# A nanobody on the strand face of CopC

The nanobody covers a face of β-strands, and parts of the neighboring loops, on copper resistance protein CopC from a Gammaproteobacteria bacterium. Nonpolar and charged side chains lie close together on this surface. Every structure and every shift in binding described here is computed, and none is measured.

Target sequence: MKSKSFLRFPAVLATLIVSLAAYAHTPLKTSSPAADSTVAQASAIEVEFNGPVRLVRLQVMQGEVEIPTEFSMNPEPVAAYRIDAPDIPAGKITVEWAAIGADGHTLTDTFSFTVDPNAAATAGN

Starting nanobody: DVQLVESGGGLVQPGGSLRLSCAASESRSRSTVDAWYRQGPGEQRELVAVIISGGMTFYADSVKGRFTISRDNAKNMVYLLMSNLRPEDTAVYYCNRNLFGPWGQGTQVTVSS

Predicted complex (target, then binder):
Amino acid sequence: MKSKSFLRFPAVLATLIVSLAAYAHTPLKTSSPAADSTVAQASAIEVEFNGPVRLVRLQVMQGEVEIPTEFSMNPEPVAAYRIDAPDIPAGKITVEWAAIGADGHTLTDTFSFTVDPNAAATAGN
Amino acid sequence: DVQLVESGGGLVQPGGSLRLSCAASESRSRSTVDAWYRQGPGEQRELVAVIISGGMTFYADSVKGRFTISRDNAKNMVYLLMSNLRPEDTAVYYCNRNLFGPWGQGTQVTVSS
């Protein structure tokens, strides 16, 4: 008497949980200069969020020294901000930011980039 | 590395006023953003008010027109003047600098009828 095997189970169901974790932790969509990039110069910081936020802090730092910016609060929440900062020096630059999301929660993070005047800018970026 | 100590909380009747104070343990040479948060019983901590460099302010809708954030940079102090208090304003109030931790003990505000 030959019996059929019933031992095979599809292991497909375990993958659904990963998608929900990505939902919770992506407040900043993109920046210019991009995080961890090297640019020849920078005169502005651009940040784009996954949805409208009220940006309440945007500070540009080199070590412990604050670089002046033209940041001011927008009266309305928006998803994209451009902050002029004409005096960004060469070296490692850290941007520290905080925003109020549409749900009223605060979001804060940092990103860094490098200014190297001898770096060749990549066309098409 | 900065310690923030909240004070000025207490028990108050509806419609009353309180002024909260926040003492920072050190001065900074860089600009700062100062904020007040609150956490009611069983609730998440929520933002109440922000004052940024240059003195611009933002308020949660629930407190706009009733609360005023201010600061005295010479004394390294941040204030929250609360007017026309309501029972739903009952919470532990926390000050925060630059909108990230760590958090202090806070000061309890209780508005009871």

Residues are numbered sequentially along each chain, not by an antibody scheme. Each mutant is built on and compared with the template, the best design so far.

## Around the target's R57

The first mutant changes R to H at position 30, in CDR1, and predicted binding stays about level. The binder's R30 touches the target's M61 and E66 and forms a salt bridge with E96, but also sits near the like charge of R57. Histidine keeps no steady contact, so lost attraction and relieved repulsion may cancel. The template is unchanged.

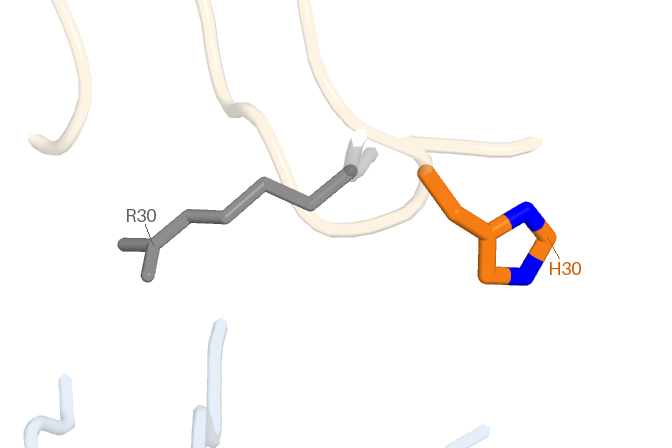
R to H at position 30, with the old binder overlaid on the new pose: old side chain gray, new orange, and no target residue (blue in other close-ups) near enough to draw. Each close-up shows one of several predicted models, with close polar atoms joined by dashes; a bond that most other predictions lack is treated as absent in the text.

N to R at position 98, in CDR3, is predicted to impair binding. The asparagine rests against the target's R57, whereas the mutant cannot be placed reliably. A longer, positive side chain plausibly crowds and repels that arginine.

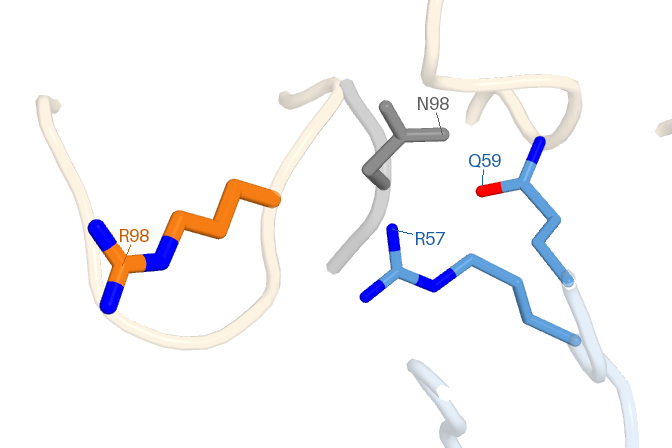
N to R at position 98, overlaid on the earlier pose beside target R57 and Q59.

V to I at position 33, in CDR1, makes little predicted difference and is not kept. Isoleucine retains valine's contact with the target's R57 and adds V56, but the pose shifts and the binder's S31 loses a backbone hydrogen bond to target E66, perhaps offsetting the gain.

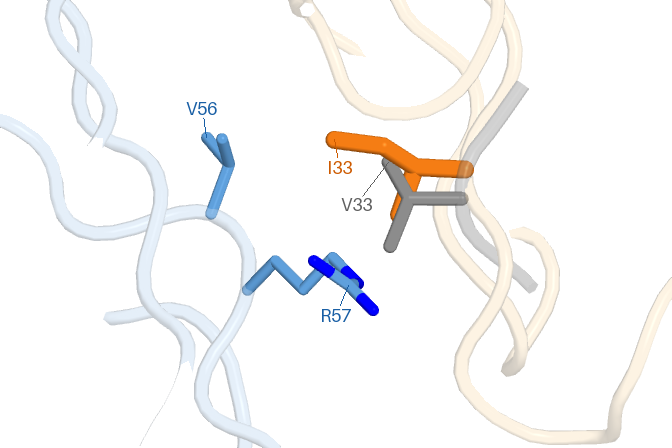
V to I at position 33, with target V56 and R57.

## CDR2 and the target's M73

Changing F to K at position 58 is predicted to impair binding severely. The phenylalanine lies against the target's R54, M73 and I100, and with lysine the model finds no dependable pose. Trading a broad nonpolar ring for a positive charge beside R54 is the likely cause.

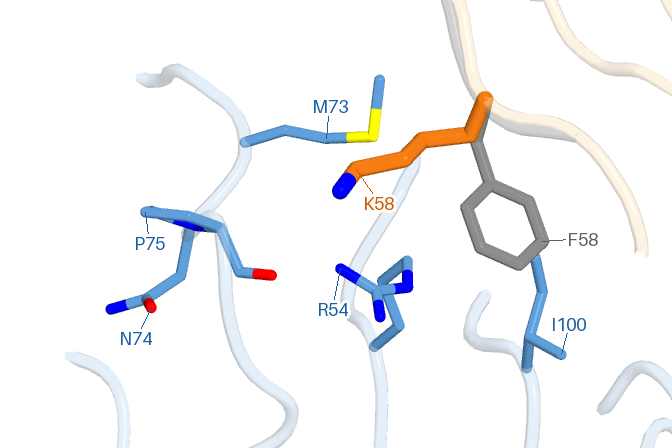
F to K at position 58, overlaid on the earlier pose near target R54, M73 and I100.

M to I at position 56 is also predicted to impair binding, though less heavily. Both side chains touch the target's M73, but in the mutant the binder's S31 loses its hydrogen bonds to target Q59 and E66. The stiffer, branched isoleucine may seat the nanobody a little differently.

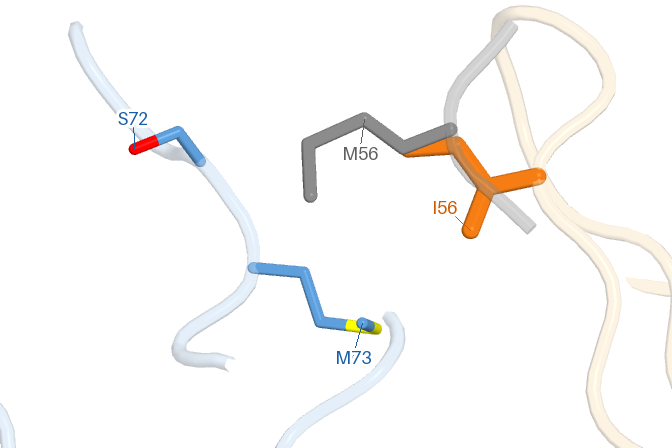
M to I at position 56, with target S72 and M73.

## CDR3 on the strands

L to F at position 99 is predicted to improve binding, and this mutant becomes the template. Leucine touches only the target's A98, while phenylalanine spreads over V56, A98, A99, I100, T106 and T108. Small side chains such as alanine probably leave room for a flat ring to cover nonpolar surface. As the pose shifts, the binder's V33 reaches target V56, and S31 swaps its backbone hydrogen bond from target E66 to R57.

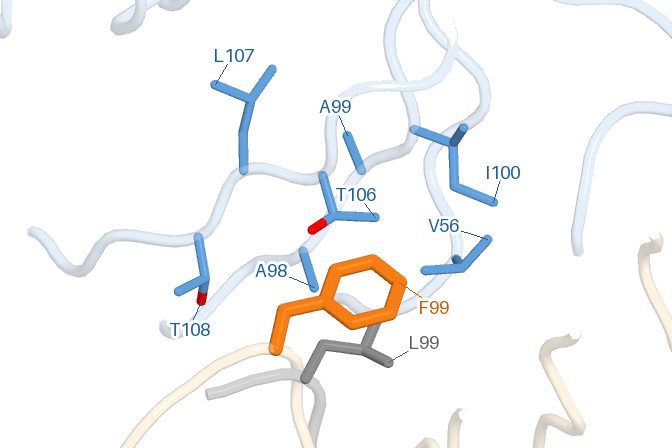
L to F at position 99, among target V56, A98, A99, I100, T106 and T108.

With F to R at position 100, binding is predicted to improve again, and the change is carried forward. The phenylalanine has no steady partner in the shifted pose, whereas arginine forms a salt bridge with the target's E96. That pairing apparently outweighs the nearby positive charge of target R57.

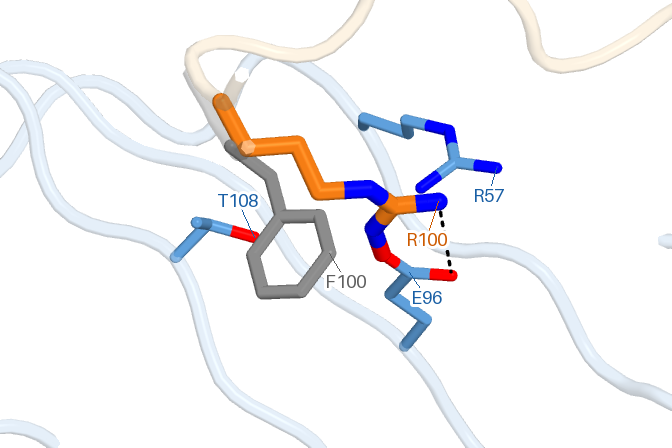
F to R at position 100, with target R57, E96 and T108.

## The center, at the target's V56 and R57

I to W at position 52, in CDR2, is predicted to impair binding greatly. Tryptophan keeps isoleucine's contacts with the target's V56 and M73 and adds F71, but the pose moves. Although the binder's N98 gains a backbone hydrogen bond to target R57, S31 loses its own and pulls back from target Q59, while V33 leaves target V56. The large ring seems to lever CDR1 out of place.

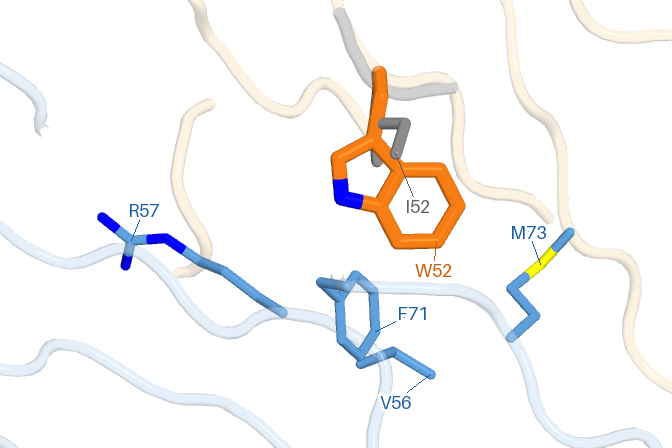
I to W at position 52, with the old binder overlaid on the new pose near target V56, F71 and M73.

On the present template, V to I at position 33 is predicted to impair binding. Valine now touches both V56 and R57 of the target, and isoleucine holds only R57. The binder's N98 and F99 also lose packing against target R57 and A99, respectively. A once neutral change thus carries a cost, perhaps because the shifted pose leaves less room.

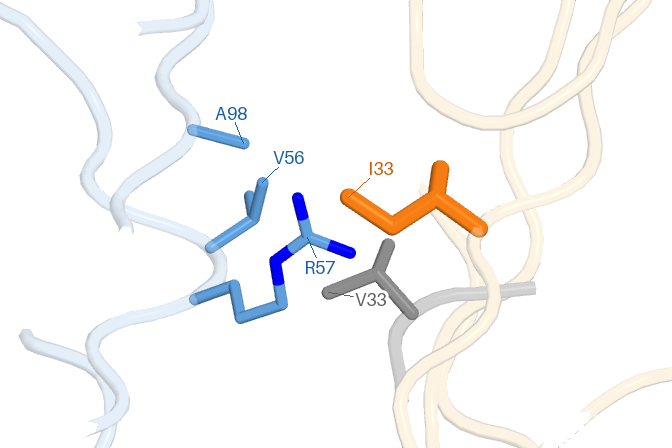
V to I at position 33, with target V56, R57 and A98.

A large predicted impairment follows T to V at position 32, in CDR1. Threonine only grazes the target's R57, while valine presses against R57 and Q59, and the binder's R30 gains a salt bridge with target E66. However, the binder's S31 and N98 both lose hydrogen bonds to R57, suggesting that nonpolar contact is a poor substitute here.

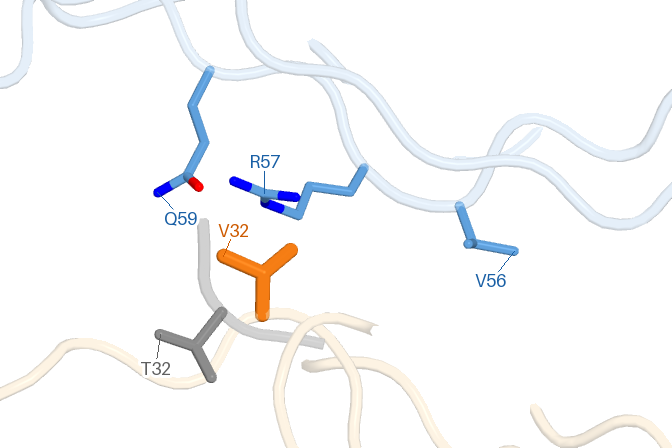
T to V at position 32, with target V56, R57 and Q59.

The next mutant combines V to L at position 33 with F to Y at position 99, and is predicted to impair binding sharply. Both original residues touch the target's V56, and without them no credible pose emerges. Leucine's bulk or a buried tyrosine hydroxyl could be responsible, but the effects cannot be separated.

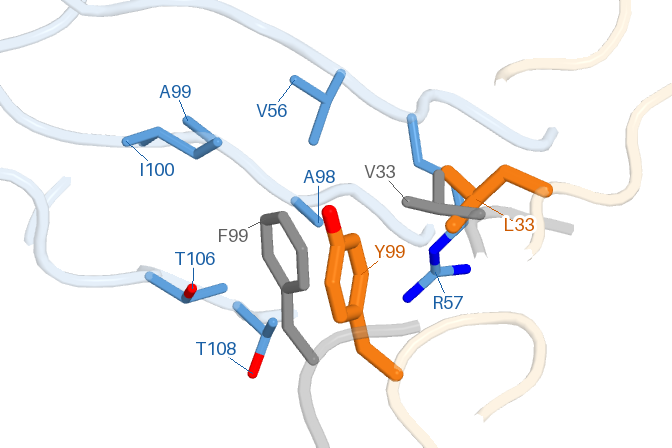
V to L at position 33 and F to Y at position 99, near target V56, R57, A98 and I100.

N to W at position 98 is predicted to impair binding markedly. Tryptophan touches the target's R57, Q59 and E96 but gives up the hydrogen bond that asparagine now makes to R57, and the binder's S31 no longer packs against Q59. Covering charged groups without pairing them is probably costly.

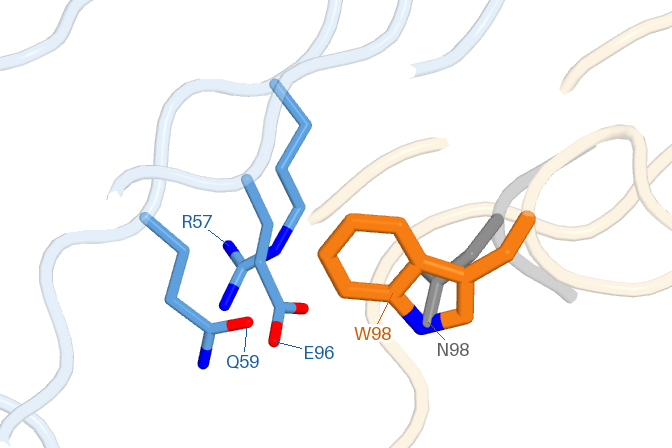
N to W at position 98, with target R57, Q59 and E96.

## The target's charged residues R54, R57 and E96

R to Y at position 100 is predicted to impair binding. The salt bridge with the target's E96 disappears, and tyrosine, like phenylalanine before it, finds no lasting partner. This supports charge pairing as the source of arginine's advantage.

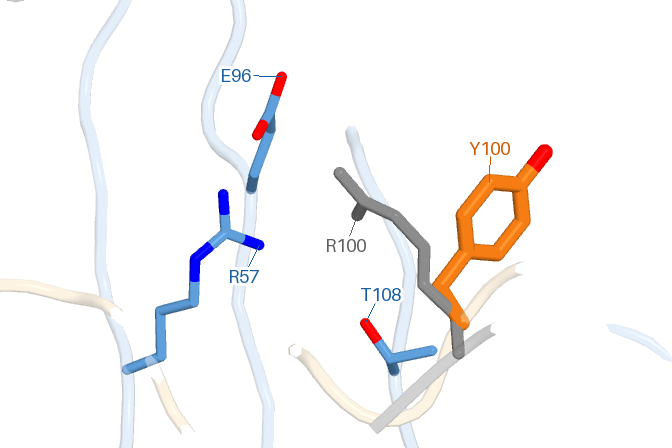
R to Y at position 100, with target R57, E96 and T108.

Together, T to D at position 32 and F to Y at position 58 are predicted to improve binding, and both enter the template. Aspartate turns a glancing contact with the target's R57 into a salt bridge, while tyrosine keeps the ring's contacts with R54 and I100. The salt bridge is a plausible explanation, but neither change is tested alone.

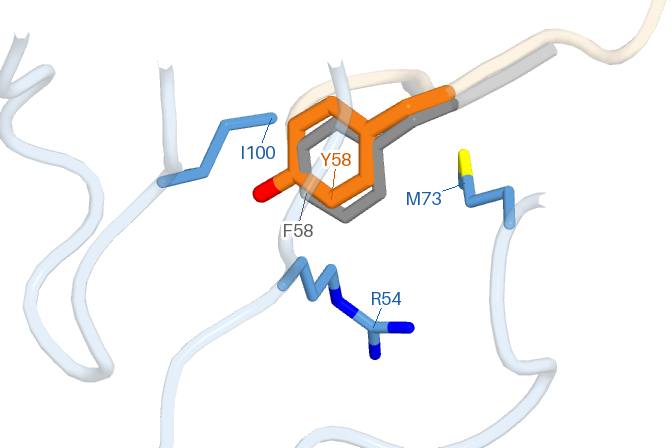
F to Y at position 58, with target R54, M73 and I100.

For N to D at position 98, the prediction is strongly impaired binding. Aspartate replaces the hydrogen bond to the target's R57 with a salt bridge, but the binder's D32 loses its own bridge, and S31 loses its hydrogen bond to target Q59. The two aspartates appear to compete for one arginine.

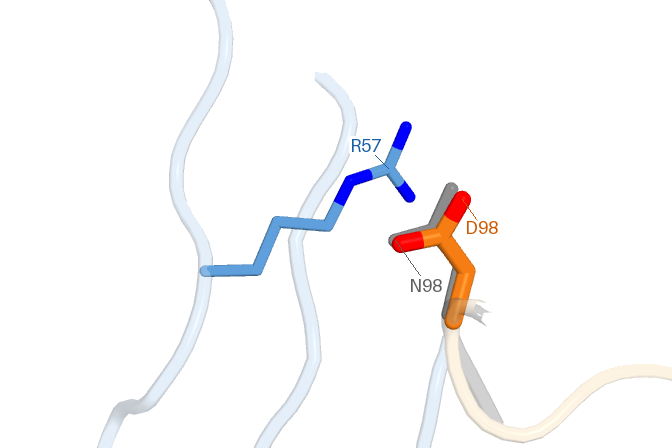
N to D at position 98, with target R57.

Pairing V to S at position 33 with Y to K at position 58 is predicted to impair binding severely. Valine packs against the target's V56 and R57, and tyrosine against R54 and I100, but the mutant has no trustworthy pose. Lysine at 58 is damaging alone in the earlier mutant, so the part serine plays is unknown.

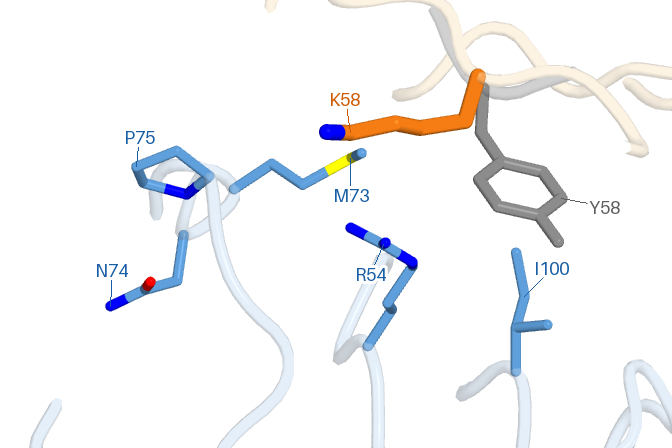
Y to K at position 58, overlaid on the earlier pose near target R54, M73 and I100.

## The whole interface

The best design carries T to D at position 32, F to Y at position 58, L to F at position 99 and F to R at position 100. It is predicted to bind far better than the starting nanobody, with a confidently modelled interface.

Final nanobody: DVQLVESGGGLVQPGGSLRLSCAASESRSRSDVDAWYRQGPGEQRELVAVIISGGMTYYADSVKGRFTISRDNAKNMVYLLMSNLRPEDTAVYYCNRNFRGPWGQGTQVTVSS

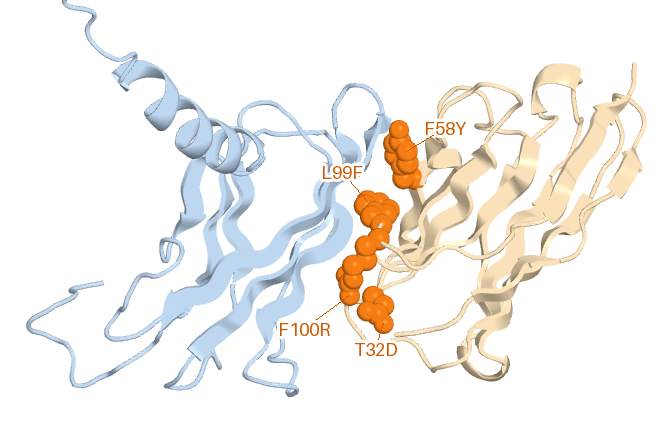
The final complex, with the target pale blue, the binder pale orange and the changed side chains as orange spheres.

The predictions favor a closely fitted nonpolar core: phenylalanine at binder position 99 over the target's A98 patch, valine at 33 and isoleucine at 52 against V56, methionine at 56 on M73, and an aromatic ring at 58 against R54 and I100. The binder's framework residues Y37 and L47, never varied, contact target T106.

Around that core, they favor specific polar partners: arginine at binder position 100 for the target's E96, and neutral asparagine at 98 and probably aspartate at 32 for R57, with the binder's S31 hydrogen bonded to R57, Q59 and E66. They disfavor extra bulk at binder positions 33, 52 and 98, valine at 32, lysine at 58 and either charge at 98. A new contact is generally a poor trade when it disrupts the bonds around the target's R57.